# Side-chain replacements in a minibinder against a phage gpG-like protein

The target is the phage gpG-like protein from Sphingobium jiangsuense.

Target sequence: MKIAGMKAHKARLKRIRGPQMIREVGKAIKTASEIMEKAAQISITTGSTAAKGQHRPSAPGTPPNNDLGGLADSIESVMTGPLAAEVSANARYAAIQEFGGTVNNPGGQPYFIKNGEFIPVSKSSPHAGRLPKTKPHQITLPERPYMRPAAQKTRPKAQKLVAAAVKKVANGGTL

Starting binder: MEKDDDKSTPRARFVARIDGDSIVLHLKVRARDADGNEFTYYGPSRVDPDGNEVPLKERETRRRR

Predicted complex (target, then binder):
């Protein structure tokens, strides 16, 4: 007869279904979301580490590699419930960076050519009035994902964090 | 006016659910491809009360056609 084993088993089940489980799994979810936030930020900035400064002109709607700091800073994690978190990229260019796409440039940018290089000039410059202006054109951009690979990298870590939280609550109930 | 920005911004959700004596963990990424598909789903994982990953229930493994 295993009456003592039955009592321990019932106490363990009560802990698993109780507020300690919500608290510990919630911490694991929060930590996992913060790990993903960081992984996405690193993916954005690491992808730009070989950038040559300001060599690439900005396409409308997309920051070049050396302007991706604002995108990385726009990534945030927030708890949306006791056992739920969301990681989002909130910069204007977040979607086009992740998915790619076609953007329309309306043109009208004053410029001149120096040594074969395109040199943009501010529209407010006193030199702009007689300079040629860019034509309307489309720019097709490849995807450069950062959220999807960060999620893929984070998923096994989130699983381990949740498993550790469950084990902690089920096995000891220590707080 | 900015509603499309909210819908199109990439986001991921981590959700855990207590299911009896187990925890089911979901990770969903909302991603829009050129065809307008809105998310990539990395599937659930189930953790038993000992902290071990265990097989999914039949409903959780069913593939949609």
């Amino acid at each position: 007869m295993k009456i003592a084993g039955m009592k321990a088993h019932k106490a363990r089940l009560k802990r698993i279904r109780g507020p300690q489980m919500i608290r510990e799994v919630g911490k694991a979810i929060k930590t996992a979301s913060e790990i993903m936030e960081k992984a996405a930020q690193i993916s954005i900035t690491t992808g730009s580490t070989a950038a040559k400064g300001q060599h690439r002109p900005s396409a409308p709607g997309t920051p070049p590699n050396n302007d991706l700091g604002g995108l990385a800073d726009s990534i945030e994690s927030v708890m949306t419930g006791p056992l739920a978190a969301e990681v989002s990229a909130n910069a204007r260019y977040a979607a086009i960076q992740e998915f790619g796409g076609t953007v329309n440039n309306p043109g009208g940018q004053p410029y001149f050519i120096k040594n074969g290089e395109f040199i943009p000039v501010s529209k407010s410059s006193p030199h702009a009035g007689r300079l040629p202006k860019t034509k309307p054109h489309q720019i097709t951009l490849p995807e450069r994902p950062y959220m999807r690979p960060a999620a893929q990298k984070t998923r096994p870590k989130a699983q381990k964090l949740v498993a550790a939280a469950v084990k902690k609550v089920a096995n000891g109930g220590t707080l | 006016m900015e509603k499309d920005d909210d819908k199109s911004t990439p986001r991921a959700r981590f959700v855990a659910r207590i299911d009896g004596d187990s925890i089911v963990l979901h990770l969903k990424v909302r991603a829009r491809d050129a065809d307008g598909n809105e998310f990539t789903y990395y599937g659930p994982s189930r953790v038993d009360p000992d902290g071990n990953e265990v097989p999914l229930k039949e409903r959780e493994t069913r593939r949609r056609r």

All structures and binding changes here are computed predictions, not measurements.

## L25R+L27F+V29A

Had the starting binder, our first template, carried L25R+L27F+V29A, would it be predicted to hold the target more firmly? No, less firmly.

On the binder's second strand, Leu25 rests against target helix residues Ala158, Gln159 and Val162. Arginine hydrogen-bonds to the Gln159 backbone but leaves Ala158. Binder Phe27 adds target Met36, while Ala29 stays marginal. A charge in a largely nonpolar site may be the cost, though the three effects cannot be separated.

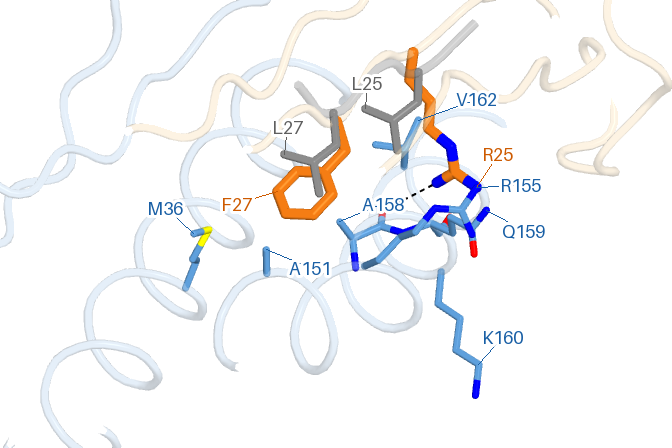
L25R+L27F near target Met36, Ala158, Gln159 and Val162, with old side chains gray, new ones orange and target residues blue. In every panel, a dashed line is a polar contact in that particular model; the text follows the consensus of the predictions, so the two can differ.

## L25F+F39Y

Following L25F+F39Y, how does predicted binding compare with the template's? It is comparable, and the template stays.

Binder Phe25 keeps target Ala158 and Val162, trading Gln159 for Ile29. On the third strand, binder Tyr39 reaches target Phe99, with no evident net benefit. Position 25 seems able to accept another large hydrophobic side chain.

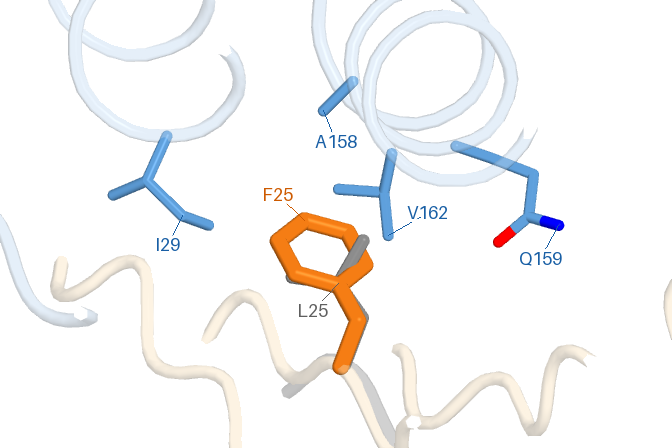
L25F beside target Ile29, Ala158, Gln159 and Val162.

## R11Y+A12L+E53D

Could R11Y+A12L+E53D cost the binder some grip? Yes, the modelled grip loosens.

On the binder's first strand, Tyr11 still lies against target Glu86 and Ser88 but cannot form arginine's salt bridge. Binder Leu12 reaches target Ala151 as binder Leu27 loses it, suggesting competition for space. In a binder loop, the shorter Asp53 gives up a hydrogen bond to target Gln159. Any of these could contribute.

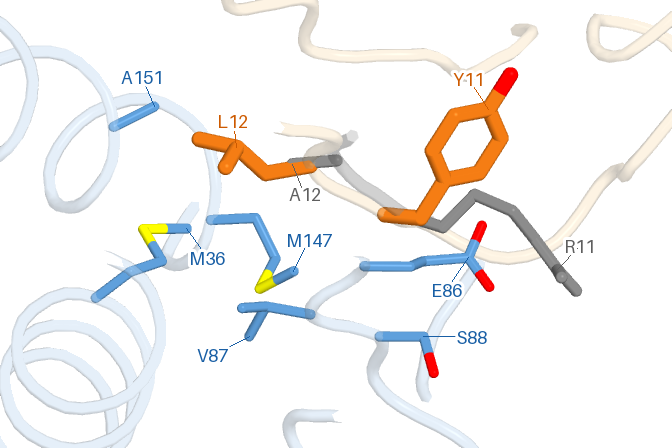
R11Y+A12L near target Met36, Glu86, Ser88 and Ala151.

## R11L+L25K+Y42F

Might the R11L+L25K+Y42F design bind more poorly? Yes, poorer binding is expected.

Binder Leu11 forfeits the salt bridge to target Glu86, and binder Lys25 loses target Ala158. The binder's loop residue Tyr42 hydrogen-bonds to the backbone of target Arg148, which phenylalanine, lacking the hydroxyl, cannot do. Its contact with target Gln152 and backbone hydrogen bond to Arg155 also disappear, so several anchors go at once.

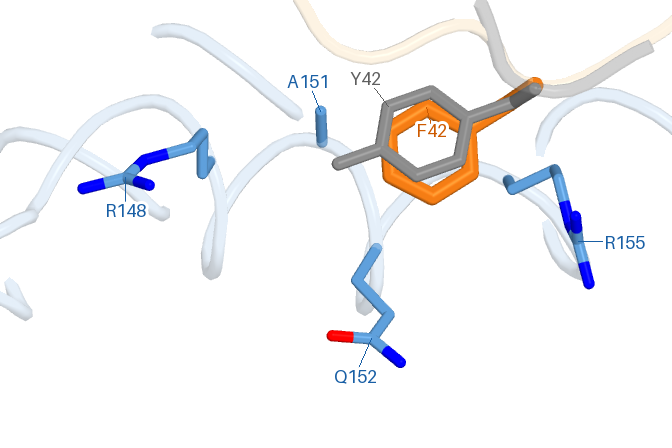
Y42F beside target Arg148, Ala151, Gln152 and Arg155.

## A16W+S45L

Had the template carried A16W+S45L, would it hold on more firmly? No, a weaker hold is predicted.

Binder Ala16 sits on the first strand against target Ile29. Tryptophan instead meets target Met21, Ile22, Val25 and Leu83, while binder Leu45, on the fourth strand, adds target Arg155. Yet binder Phe14, Ile23 and Leu25 lose target Ala158, Val25 and Val162, respectively. The bulky ring may prop the surfaces apart.

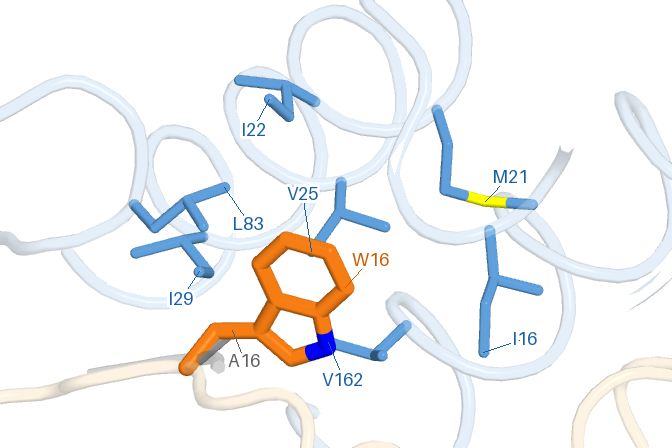
A16W among target Met21, Ile22, Val25, Ile29 and Leu83.

## R11D+R30I+Y42M

After R11D+R30I+Y42M, how does the design compare with the template? It is predicted to bind worse.

Binder Asp11 puts a negative charge beside target Glu86, probably turning attraction into repulsion. Binder Met42 preserves tyrosine's packing but loses the hydrogen bonds to target Arg148 and Arg155. Binder position 30 hardly reaches the target to begin with, making it a less likely cause.

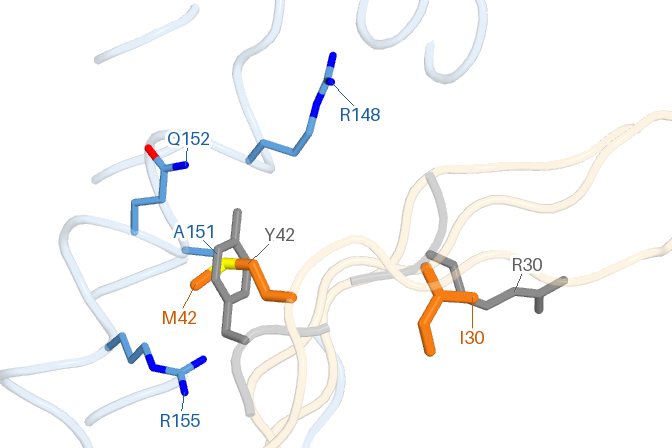
R30I+Y42M with target Arg148, Ala151, Gln152 and Arg155.

## L25P+R32Q

Could L25P+R32Q loosen the binder's grip? Yes, the computed grip weakens.

Of leucine's target partners, binder Pro25 retains only Val162. Proline also lacks the backbone NH used in strand pairing, so it may distort the sheet. Farther along that strand, binder Gln32 only grazes target Phe99, where arginine rests against the ring.

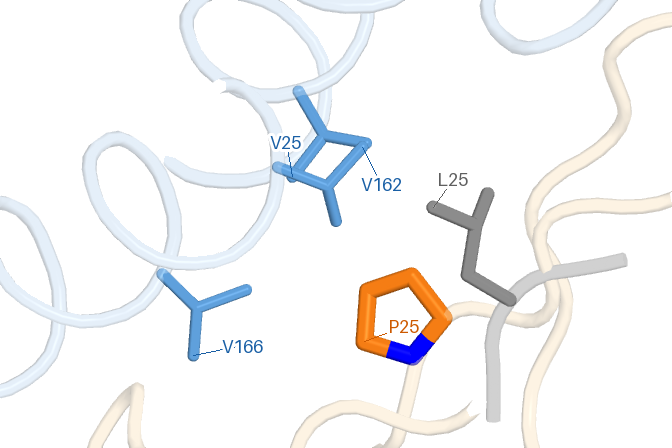
L25P near target Val25, Val162 and Val166, with the old binder overlaid on the new pose.

## L27P+R32Y+S45R

Might L27P+R32Y+S45R give poorer binding? Yes, far poorer binding is expected.

No reliable arrangement of the complex emerges, so contacts cannot explain the result. In the template, binder Leu27 lies against target Ala151 and Arg155. Proline could disrupt its strand, and binder Arg45 might repel target Arg155, but both ideas are conjecture.

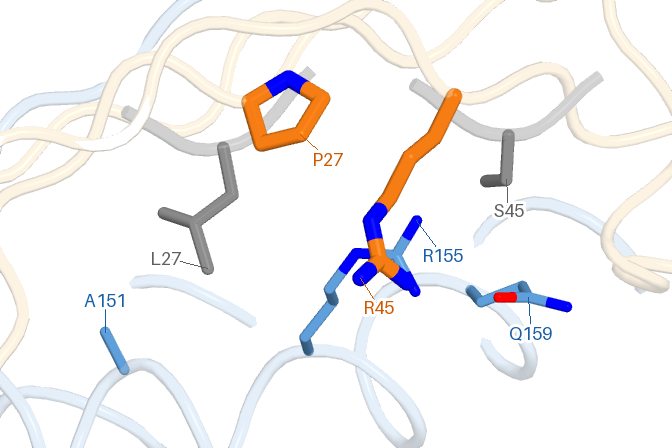
L27P+S45R overlaid on the template's pose, near target Ala151, Arg155 and Gln159.

## R11N+V15F+R32Q

With R11N+V15F+R32Q, would the binder hold the target more firmly? No, less firmly, according to the prediction.

Neutral binder Asn11 loses the salt bridge to target Glu86, and binder Gln32 again only brushes target Phe99. Binder Phe15 settles against target Ala84, apparently without compensating. Every replacement of binder Arg11 has accompanied a decline, which suggests its charge matters, although none was tested alone.

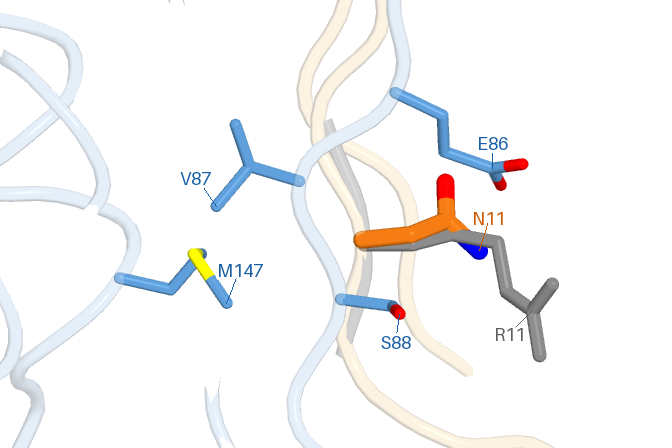
R11N beside target Glu86, Val87 and Ser88.

## D21S+L25V+R32M

Following D21S+L25V+R32M, how does binding compare with the template's? It is computed to be worse.

Binder Val25 is hydrophobic but shorter than leucine, keeping target Val162 while losing Ala158 and Gln159. Binder Met32 leaves target Phe99, and the binder's loop residue Ser21 finds no lasting partner. Position 25 plausibly needs reach as well as nonpolar character.

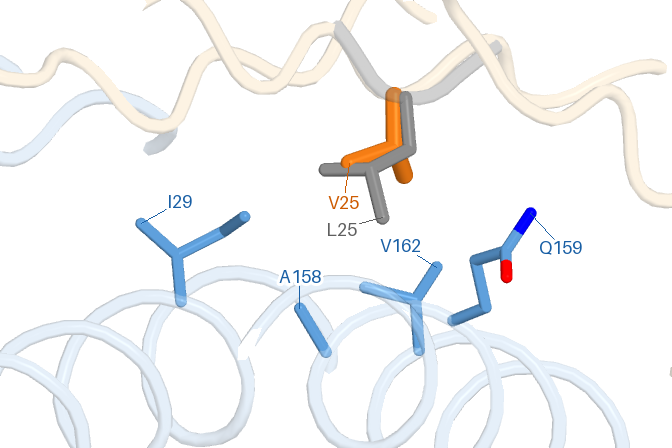
L25V near target Ile29, Ala158, Gln159 and Val162.

## K7P+I18R+D21N

Could K7P+I18R+D21N cost the binder some grip? No, the predicted grip tightens, and this design becomes the template.

On the first strand, binder Ile18 touches target Leu83. Arginine instead lies against target Arg17 and Ile22 and hydrogen-bonds to the backbones of Arg17 and Gly18. Exposed carbonyls at a helix end are natural partners for its positive tip. Binder Asn21 engages target Ile16 and hydrogen-bonds to Arg17, where aspartate makes only faint contact. Binder position 7 stays off the interface, so positions 18 and 21 are the likelier contributors.

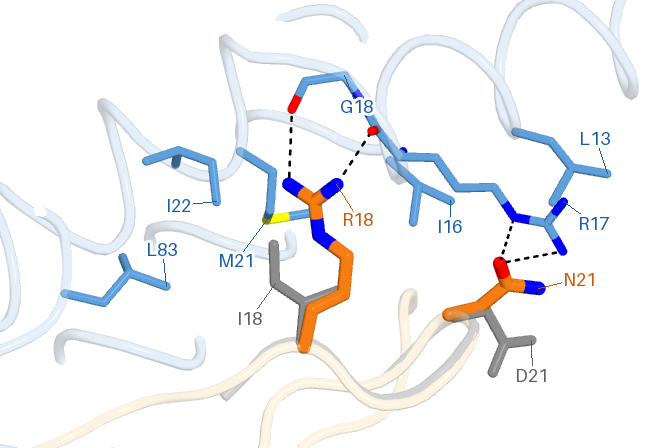
I18R+D21N with target Ile16, Arg17, Gly18, Ile22 and Leu83.

## P10M+V15A+L27R

Might P10M+V15A+L27R bind more poorly than the new template? Yes, much poorer binding is expected.

Binder Arg27 loses target Ala151 and brings its positive charge close to target Arg155, a likely source of repulsion. Binder Phe14 and Leu25 both lose target Ala158. The binder's loop residue Met10 adds target Glu98 and Phe99, while binder position 15 stays peripheral. The extra packing does not rescue the combination.

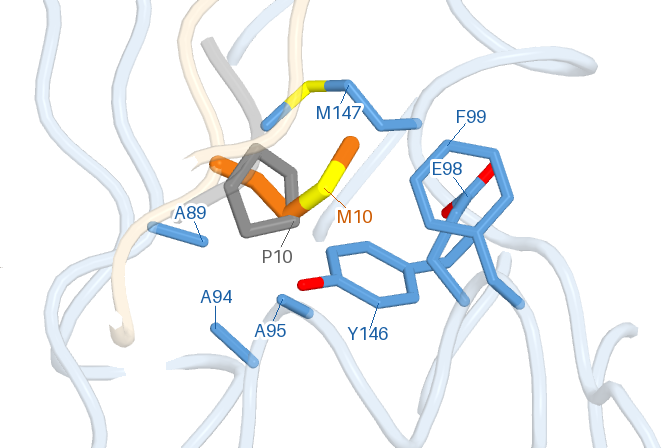
P10M among target Ala94, Ala95, Glu98, Phe99 and Met147.

## A31W+P49K

Had the template included A31W+P49K, would its hold be firmer? No, the modelled hold is weaker.

On the second strand, binder Trp31 keeps target Phe99 and adds Arg148. In a binder loop, Lys49 keeps target Ile16 but loses a backbone hydrogen bond to target Arg12 and places a like charge beside it. Repulsion is a plausible cause, though tryptophan's bulk may also matter.

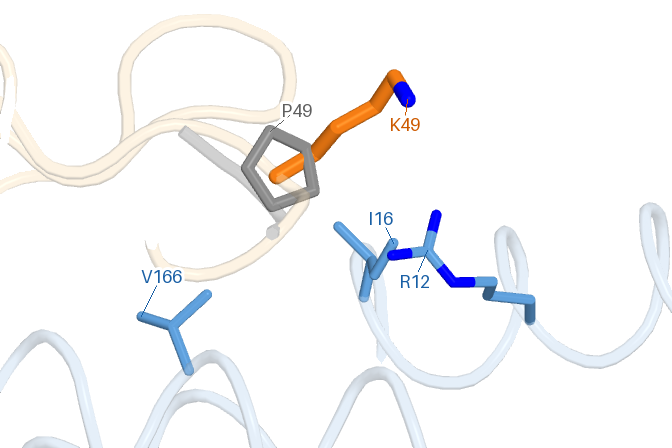
P49K near target Arg12, Ile16 and Val166.

## R13Q+A31I+E53A

After R13Q+A31I+E53A, how does the binder compare with the template? Its predicted binding is worse.

Binder Gln13 gains a hydrogen bond to target Glu86, and binder Ile31 adds target Arg148. However, binder Ala53 no longer reaches target Gln159, and binder Ile23 loses target Val162. Those losses, or the removal of a positive charge near Glu86, may outweigh the gains.

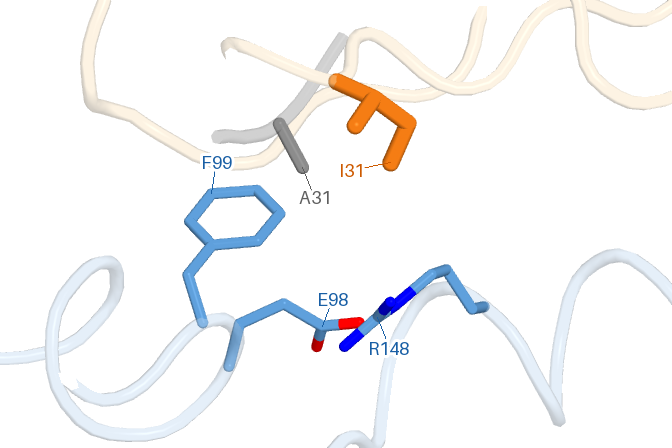
A31I beside target Glu98, Phe99 and Arg148.

## D33L+V47I

Could D33L+V47I weaken the binder's grip? No, the computed grip tightens, and both replacements enter the template.

On the second strand, binder Asp33 has no stable target partner, whereas leucine lies against target Phe99. On the fourth, binder Ile47 keeps valine's contacts with target Ala163 and Val166 and, with one more carbon, reaches Val162. Both match nonpolar surface to nonpolar surface, probably explaining the gain, though their shares are unknown.

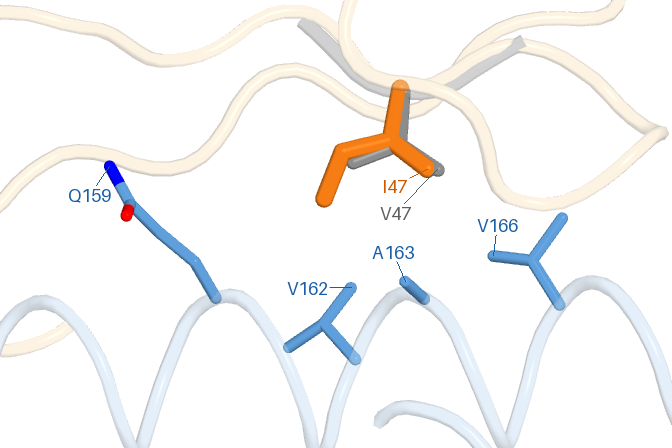
V47I against target Val162, Ala163 and Val166.

## V15R+R32F+F39Y

Might V15R+R32F+F39Y be expected to bind more poorly? No, predicted binding is similar, and the template is kept.

Binder position 15 only skims target Leu83 and Ala84 with either side chain. In this template, binder positions 32 and 39 make no persistent target contact, before or after replacement. Large chemical changes probably matter little when the side chains scarcely meet the target.

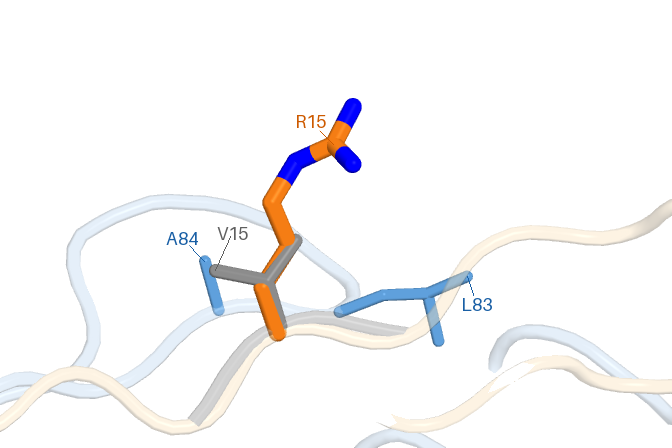
V15R near target Leu83 and Ala84.

## A31I+P55L

Would the binder hold on more firmly with A31I+P55L? No, it is predicted to hold less firmly.

Binder Ile31 touches target Phe99, as alanine does, and the binder's loop residue Leu55 only grazes target Arg155 and Gln159. Meanwhile, binder Ala16, Val29 and Glu38 lose target Ile29, Arg148 and Phe99, respectively. Added bulk at position 31 may unsettle its neighbours; every enlargement there accompanies a decline, though never as a lone replacement.

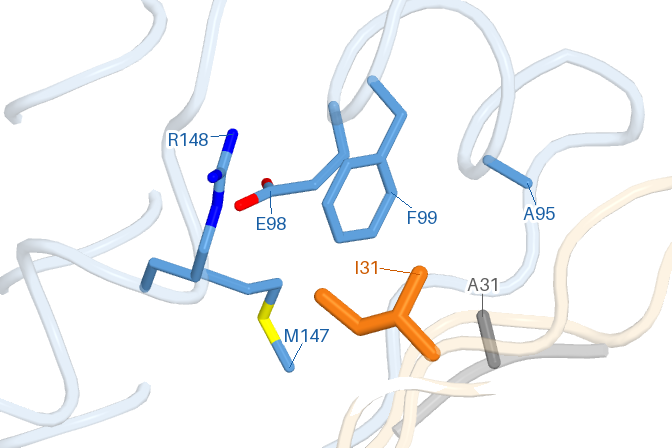
A31I with target Ala95, Phe99, Met147 and Arg148.

## What this target wants from a binder

The best design overall carries K7P+I18R+D21N+D33L+V47I. It is predicted to bind better than the starting binder, with a confidently modelled interface.

Final sequence: MEKDDDPSTPRARFVARRDGNSIVLHLKVRARLADGNEFTYYGPSRIDPDGNEVPLKERETRRRR

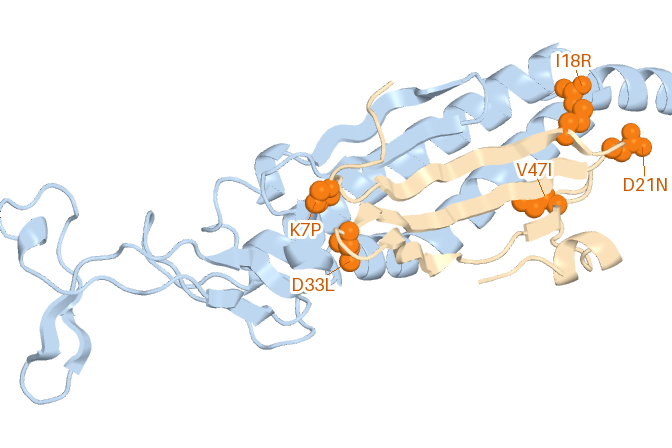
The whole final complex, with the target pale blue, the binder pale orange and the replaced side chains as orange spheres.

The predictions favor a binder that pairs its backbone, through positions 10, 12, 14 and 16, with target Ala89, Val87, Ala85 and Leu83. Alongside, binder Phe14, Ile23, Leu25, Leu27 and Ile47 cover the target's helices with hydrophobic side chains, and binder Leu33 meets target Phe99. Position 25 appears to need leucine or phenylalanine, while alanine seems best among the options tried at 12, 16 and 31.

They also favor specific polar anchors: binder Arg11 for target Glu86, binder Tyr42 for target Arg148 and Arg155, and binder Arg18 and Asn21 for the helix end around target Arg17.

They disfavor proline within the second strand, charged or shortened side chains at 25, bulk that displaces existing packing, and like charges beside target Arg12, Glu86 or Arg155. Because every design combines replacements, each single-position preference remains an inference.